# An antibody Fv against a DUF4224 domain-containing protein

A tyrosine, the site's only aromatic residue, sat among the glutamates of a helix that ran into a basic loop. The target was a DUF4224 domain-containing protein from Oxalobacteraceae, possibly a single domain of it. All structures and binding effects described here were computed, and none was measured.

Target sequence: MSATFLEQTEIYELTGRKLKSLQVAALKNMGIPFFINAIGRPVVLRKTIEGRATAAPPEKTPWVPPGLRAK

Starting Fv: VH: QVQLVQSGAEVKKPGASVKVSCKASGYTFIERRFHWVRQAPGQGLEWMGTIYPRFNITNYAQKFQGRVSMTRDTSTSTVYMELSSLRYEDTAVYYCARTGELYLGDDPDDYTLTIAYWGQGTLVTVSS VL: QSVLTQPASVSGSPGQSITISCTGTSSDIDEDGDISWYQQHPGKAPKLMIYEVSNRPSGVSSRFSGSKSGNTASLTISGLQAEDEADYYCFSEAGFGIYVFGGGTKLTVL

In silico complex, binder last:
Amino acid sequence: MSATFLEQTEIYELTGRKLKSLQVAALKNMGIPFFINAIGRPVVLRKTIEGRATAAPPEKTPWVPPGLRAK
Amino acid sequence: QVQLVQSGAEVKKPGASVKVSCKASGYTFIERRFHWVRQAPGQGLEWMGTIYPRFNITNYAQKFQGRVSMTRDTSTSTVYMELSSLRYEDTAVYYCARTGELYLGDDPDDYTLTIAYWGQGTLVTVSS
Amino acid sequence: QSVLTQPASVSGSPGQSITISCTGTSSDIDEDGDISWYQQHPGKAPKLMIYEVSNRPSGVSSRFSGSKSGNTASLTISGLQAEDEADYYCFSEAGFGIYVFGGGTKLTVL
């Protein structure tokens, strides 16, 4: 049911930018994997983001995917 | 109605750490990105970093890399900013803030990504 | 590296118009034109006055307007009133998801 790729709203909030070149720069700086589509927009797989331990700067907790941690 | 309510004032010694909390209400917590901004007495506003709660993704100003940690707790709708190795010049009011929304569009691209909602601020005083 | 330069102070009389400038030191700051303006009264949190160069949020007086020309954004306040006396900050992205405030401008109403 979840979309395969992040929605544009999610990319906007994730990067804080509307301009595609600045979104790409932000994703590179964050170390977030992405693809570039034919019109130059970044495309981020939802599974990749949700399936990995994406953390704020260092936590002492064991390495746990975000989806397994809370609920 | 969006509200951001921060923890109370703190007094710390040099070398200590401080953790400021910001409890959000009036919207779906994980959907919007937060900023942390500080203001030393008599000085301007200084941007510190962001956190996007949905994916727990952070981005910090270079000045604070290695000293700042921004975290969140989705069960309490709360974001945190922790600043370590405190110095006298870290004495400031610390604000949490959230990105805004637009009333004009039914298109997600119409809302503003700039800071629109501010907490009341938390005074952190570093003294011996 | 990236800096938003504002005058330290401006002043005007009630009823006049004044303009506060905000000049980027790098074209990257002004590339997409995404400048915001904040008003701050003493002891209070800042308030968003203008976003995306020229847009007013709901509840902000039409006396406040924003514009941009080249690397300079401007906040104009018409019909100056005593309560407009405050500090004003511009705010923009400084590259790679990093943000910066201008140094601030103290507006005095004489």

H: and L: mark the antibody's heavy and light chains, each numbered sequentially, and unprefixed residues belong to the target. Each variant was compared with the reference, the best design up to that point. The first reference was the starting Fv, which could not be placed reliably on the target.

## The heavy-chain loops

H:p.Arg54Lys + H:p.Ile57Asn, both in CDR-H2, was predicted to destabilize the complex. The pair kept one positive charge and made a hydrophobic position polar, but neither design had a dependable pose from which to read a cause.

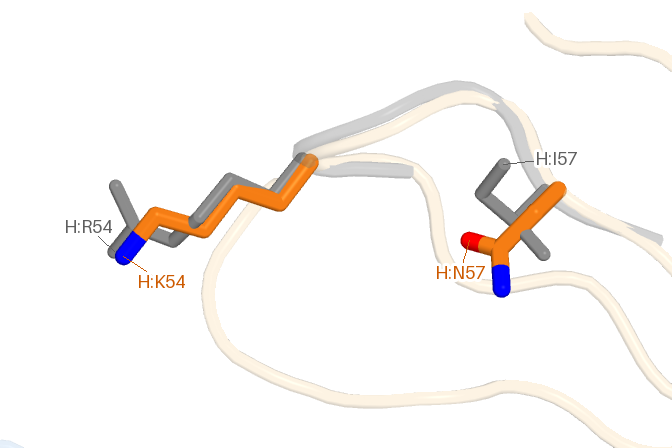
H:p.Arg54Lys + H:p.Ile57Asn, with the old binder overlaid on the new pose and old side chains gray, new ones orange and target residues blue, though none lies close enough to be drawn here. The close-ups each come from a single predicted structure, whose polar contacts are dashed; the text goes by what most predictions agree on, which may be fewer bonds.

H:p.Ile57Asn alone was also predicted to be damaging. The asparagine was thus unfavorable in this background even without the lysine, although the uncertain pose left the reason open.

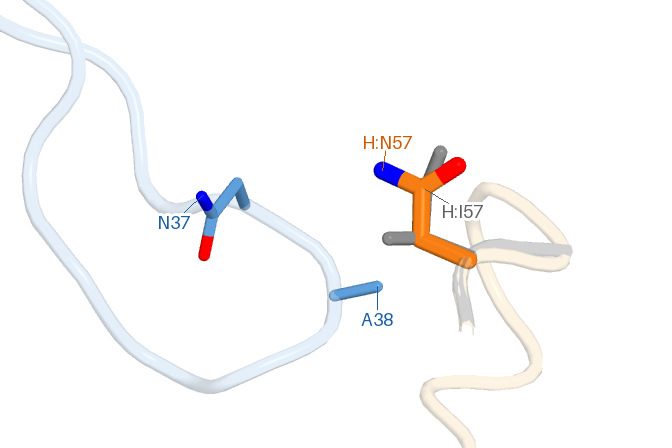
H:p.Ile57Asn near Asn37 and Ala38, with the old binder overlaid on the new pose.

In CDR-H3, H:p.Thr99Val was predicted to be tolerated, with no clear gain. Valine resembles threonine without its hydroxyl. The pose remained unresolved, and the starting Fv stayed the reference.

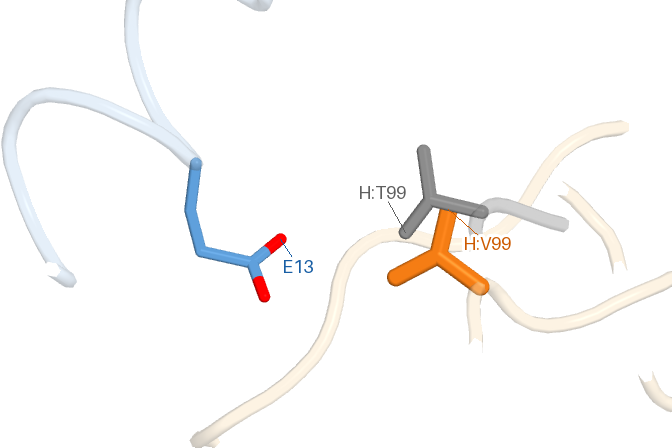
H:p.Thr99Val beside Glu13.

## The light chain and the basic loop

H:p.Glu101Leu + L:p.Asp32Glu + L:p.Phe96Asn was predicted to stabilize the complex and became the reference. A credible pose now emerged. L:Glu32 in CDR-L1 lay against Arg17, Lys18, Leu19 and Leu22, forming a salt bridge with Arg17 and hydrogen bonds to the backbone of Lys18 and Leu19. Glutamate's extra methylene may have brought its carboxylate within reach of that loop. L:Asn96 in CDR-L3 hydrogen-bonded to Asn29, while H:Leu101 in CDR-H3 made no lasting contact. No substitution could be credited alone.

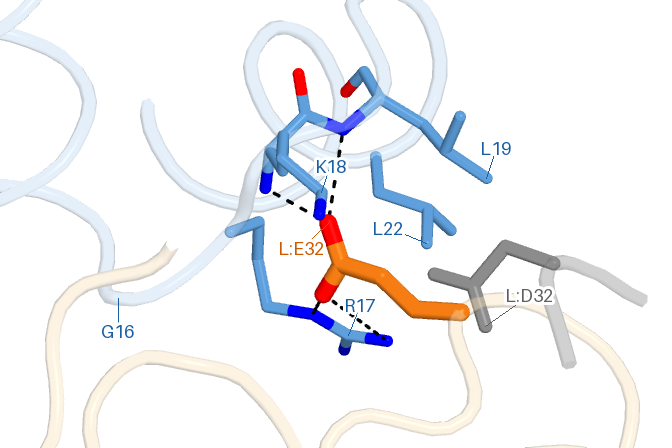
L:p.Asp32Glu with Gly16, Arg17, Lys18, Leu19 and Leu22.

L:p.Glu52Asp, in CDR-L2, was predicted to be advantageous and was carried forward. The shorter acid gave up its salt bridge with Lys18, which paired with H:Asp110 instead. That change of partner may have suited the complex better.

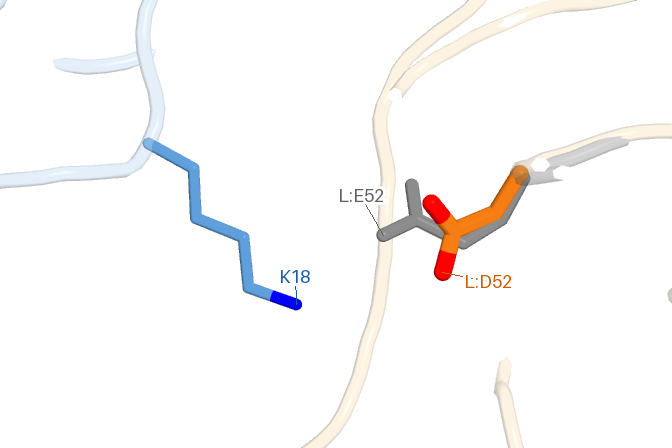
L:p.Glu52Asp near Lys18.

H:p.Phe55Arg + L:p.Glu32Gln + L:p.Gly95Trp was predicted to destabilize the complex severely. No reliable pose survived. In the reference, H:Phe55 in CDR-H2 had rested on Leu6, Glu10, Ile49 and Glu50, a partly hydrophobic patch that might resist arginine. Glutamine removed the charge paired with Arg17, and tryptophan added bulk where L:Gly95 had only grazed that arginine. Any of these could have contributed.

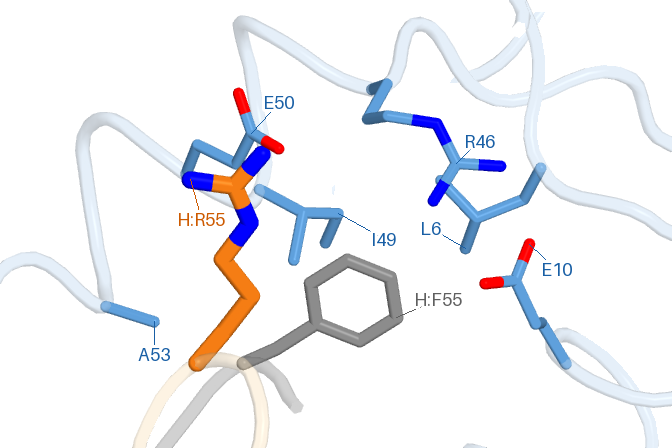
H:p.Phe55Arg overlaid on the earlier pose, near Leu6, Glu10, Arg46, Ile49 and Glu50.

For H:p.Arg32Tyr + H:p.Thr112Leu + L:p.Glu32Asp, the predicted damage was also large. The pose again became uncertain. The substitutions removed the CDR-H1 charge paired with Glu13, took away the CDR-H3 hydroxyl at a hydrogen bond to Tyr12, and shortened the acid facing Arg17. Their effects could not be separated.

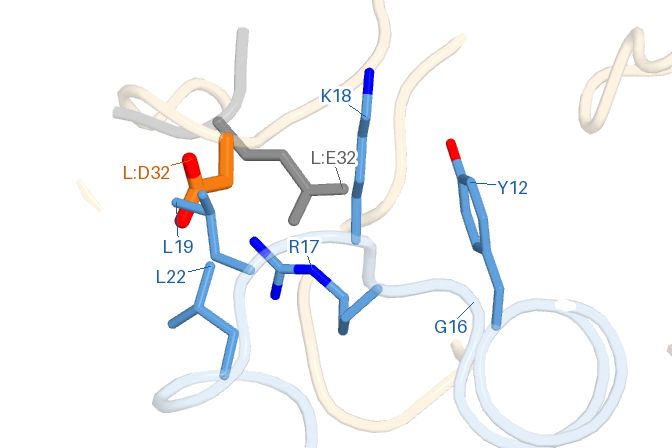
L:p.Glu32Asp overlaid on the earlier pose, near Tyr12, Arg17, Lys18, Leu19 and Leu22.

## The acidic helix and its neighbors

H:p.Phe55Tyr + H:p.Thr99Ser + L:p.Asp30Ser was predicted to be damaging. H:Tyr55 traded packing on Glu10 for hydrogen bonds to Glu10 and Arg46, and H:Ser99 preserved the hydrogen bond to Glu13. However, L:Ser30 lost the aspartate's salt bridge with Arg17, and H:Asp110 parted from Lys18. The lost charge pairs may have outweighed the new hydrogen bonds.

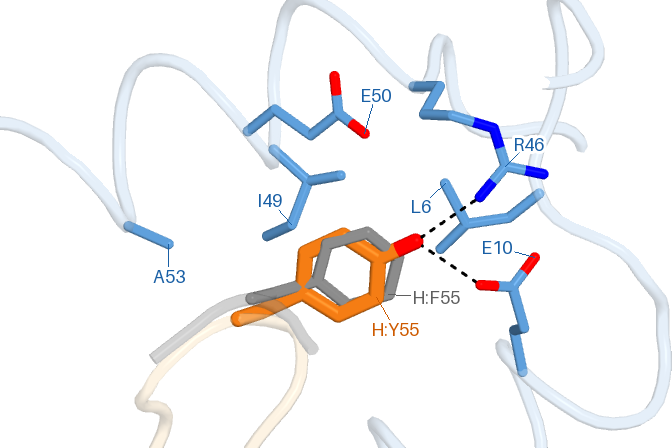
H:p.Phe55Tyr among Leu6, Glu10, Arg46, Ile49 and Glu50.

A single added methyl, L:p.Gly95Ala, was predicted to stabilize the complex, giving a new reference. Like glycine, alanine only brushed Arg17. Its neighbor L:Asn96, however, left Asn29 to hydrogen-bond with Arg17 and pack against Ala26. The benefit was probably indirect, perhaps because alanine restricted the CDR-L3 backbone.

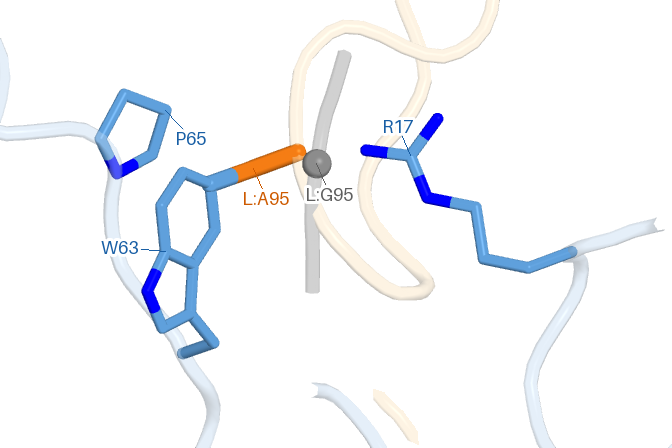
L:p.Gly95Ala near Arg17, Trp63 and Pro65, with the old binder overlaid on the new pose.

Removing a CDR-H3 hydroxyl with H:p.Tyr111Phe was predicted to destabilize the complex. The ring still lay on Tyr12 and now packed on Thr9, but the hydrogen bond to Thr9 and a backbone hydrogen bond to Lys18 disappeared, as did the salt bridge between H:Arg32 and Glu13. In this background, the hydroxyl may have helped position the loop.

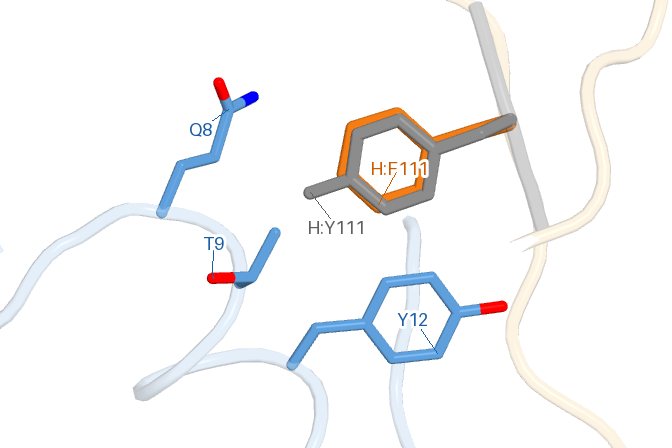
H:p.Tyr111Phe with Gln8, Thr9 and Tyr12.

H:p.Ile57Asn + H:p.Thr99Arg was predicted to be highly damaging. H:Asn57 still packed on Leu14, H:Arg99 replaced a hydrogen bond to Glu13 with a salt bridge, and H:Arg33 gained a hydrogen bond to the Leu14 backbone. L:Asn96 lost its bond to Arg17. These contacts did not account for so large a penalty, though arginine may have been too bulky at the base of CDR-H3.

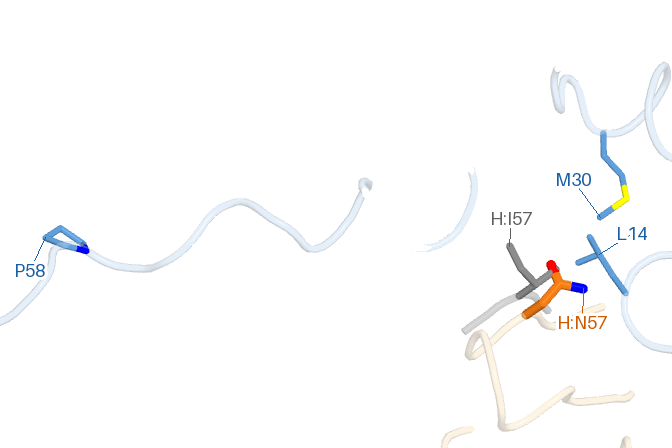
H:p.Ile57Asn near Leu14, Met30 and Pro58.

A large predicted destabilization followed H:p.Arg54Gln + H:p.Leu101His + L:p.Gly97Ala. The Fv could no longer be placed with confidence. H:Arg54 had formed a salt bridge with Glu10, despite the like charge of nearby Arg46, and neutral glutamine could not reproduce it. H:Leu101 and L:Gly97 had only skimmed Thr9 and Thr15, respectively, but could have influenced loop shape.

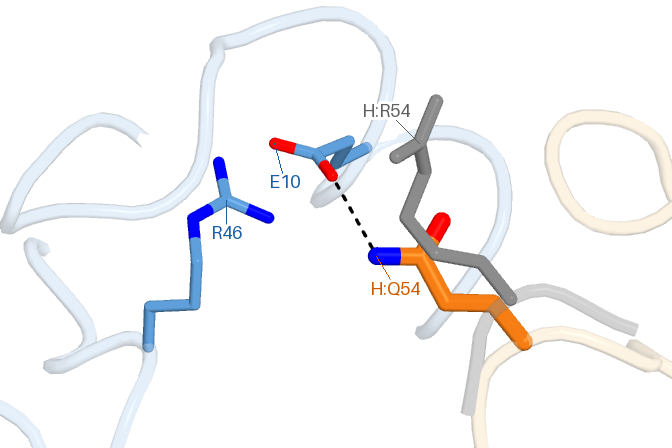
H:p.Arg54Gln near Glu10 and Arg46.

## The helix end and the flanks

H:p.Ile57Asn + L:p.Glu31Lys + L:p.Gly97Asn was predicted to be advantageous, and all three substitutions were kept. L:Asn97 hydrogen-bonded to the backbone of Glu13 and Leu14, where glycine had offered no side chain. An amide suits the exposed carbonyls at a helix end, making this a plausible, though unisolated, source of the gain. H:Asn57 retained packing on Leu14. L:Lys31 retained packing on Leu22 but placed a positive charge near Arg17.

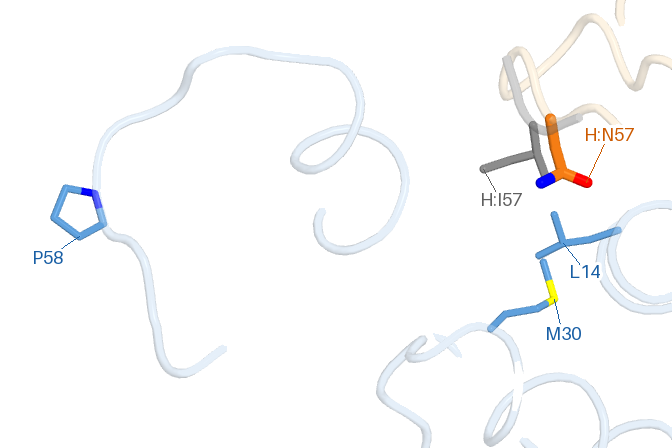
H:p.Ile57Asn with Leu14, Met30 and Pro58.

H:p.Thr58Ile + L:p.Asp34Leu was predicted to stabilize the complex and supplied the next reference. Neither residue at H:58 held a contact with the target. Whereas L:Asp34 had scarcely reached Tyr12, L:Leu34 packed on Lys18, probably along its aliphatic stem. L:Asp52 gained a salt bridge with the same lysine, while H:Tyr52 lost packing on Glu10. Closer enclosure of Lys18 may explain the pair's benefit.

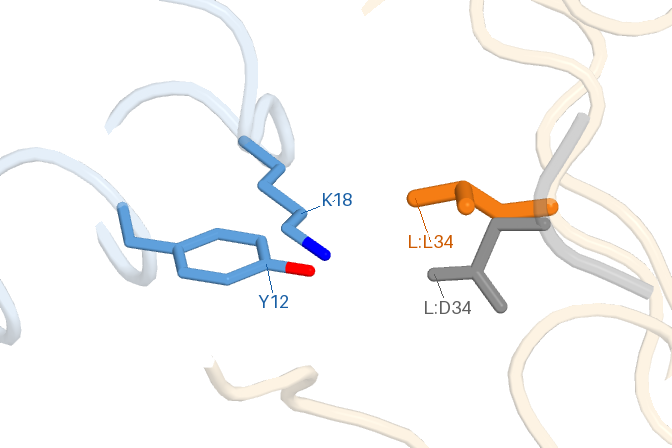
L:p.Asp34Leu beside Tyr12 and Lys18.

H:p.Arg54His + H:p.Phe55Tyr was predicted to be damaging. H:His54 offered Glu10 a hydrogen bond in place of a salt bridge and packing. H:Tyr55 hydrogen-bonded to Glu10 and Arg46 but no longer packed on Glu10 or Glu50. The new polar contacts, and relief from repulsion by Arg46, apparently did not repay those losses.

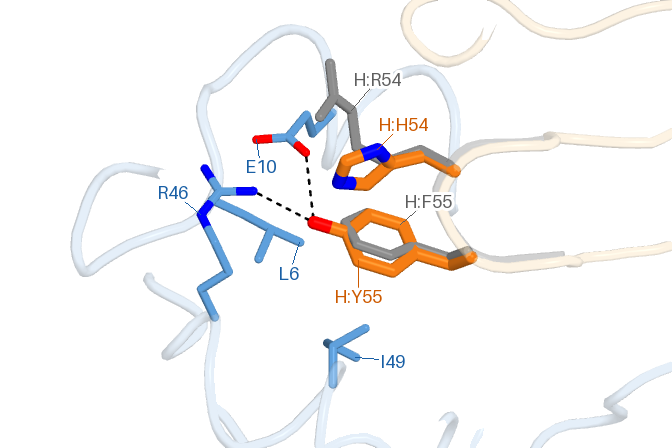
H:p.Arg54His + H:p.Phe55Tyr near Leu6, Glu10, Arg46 and Ile49, with the old binder overlaid on the new pose.

Tried on this reference, H:p.Tyr111Phe was predicted to be tolerated, without enough benefit to be kept. Phenylalanine maintained packing on Thr9 and Tyr12 and added Gln8, but lost the backbone hydrogen bond to Lys18. H:Thr99 gained packing on Glu13, while H:Phe55 lost it on Glu10. Here the tyrosine had no hydrogen bond to Thr9 to lose, which may explain the milder result.

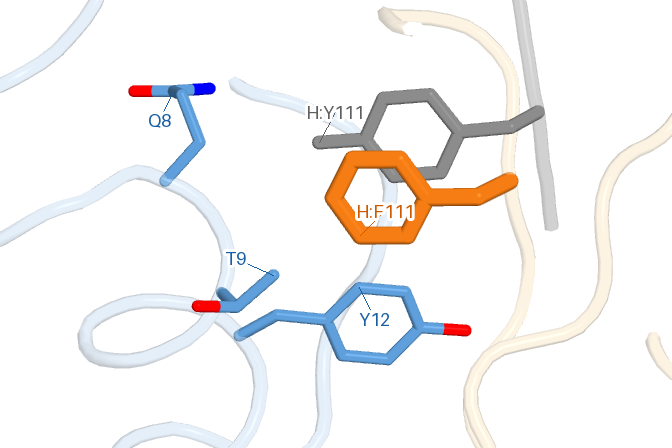
H:p.Tyr111Phe against Gln8, Thr9 and Tyr12.

## The whole interface

The best design was the reference established by H:p.Thr58Ile + L:p.Asp34Leu. It also carried H:p.Ile57Asn + H:p.Glu101Leu and L:p.Glu31Lys + L:p.Asp32Glu + L:p.Glu52Asp + L:p.Gly95Ala + L:p.Phe96Asn + L:p.Gly97Asn. Its complex was confidently modelled and predicted to be far more favorable than that of the starting Fv.

Final Fv: VH: QVQLVQSGAEVKKPGASVKVSCKASGYTFIERRFHWVRQAPGQGLEWMGTIYPRFNNINYAQKFQGRVSMTRDTSTSTVYMELSSLRYEDTAVYYCARTGLLYLGDDPDDYTLTIAYWGQGTLVTVSS VL: QSVLTQPASVSGSPGQSITISCTGTSSDIDKEGLISWYQQHPGKAPKLMIYDVSNRPSGVSSRFSGSKSGNTASLTISGLQAEDEADYYCFSEAANNIYVFGGGTKLTVL

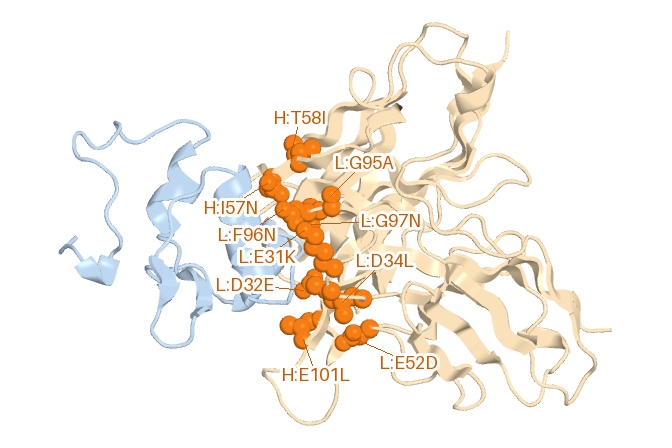
The final complex, with the target pale blue, the binder pale orange and side chains that differ from the start as orange spheres.

The predictions favored acids around the basic loop: L:Glu32 and L:Glu93 at Arg17, and H:Asp110 and L:Asp52 at Lys18, with hydrophobic L:Leu34 alongside. Alanine was preferred to glycine at L:95, next to asparagines at L:96 and L:97 that bonded to Arg17 and the helix-end backbone.

Along the acidic helix, the favored design placed positive H:Arg54 at Glu10, nonpolar H:Phe55 on Leu6 and Ile49, and an aromatic ring at H:111 on Tyr12. H:Leu113 also gripped Tyr12, while H:Arg33, H:Tyr52 and small, polar H:Thr99 surrounded Glu13.

The predictions argued against replacing H:Arg54 or H:Phe55, neutralizing L:Asp30, neutralizing or shortening L:Glu32, and adding great bulk at H:99 or L:95, although each of these warnings came from combined substitutions. Extra hydrogen bonds did not reliably offset lost packing or salt bridges, and the predicted value of a side chain could change with its background.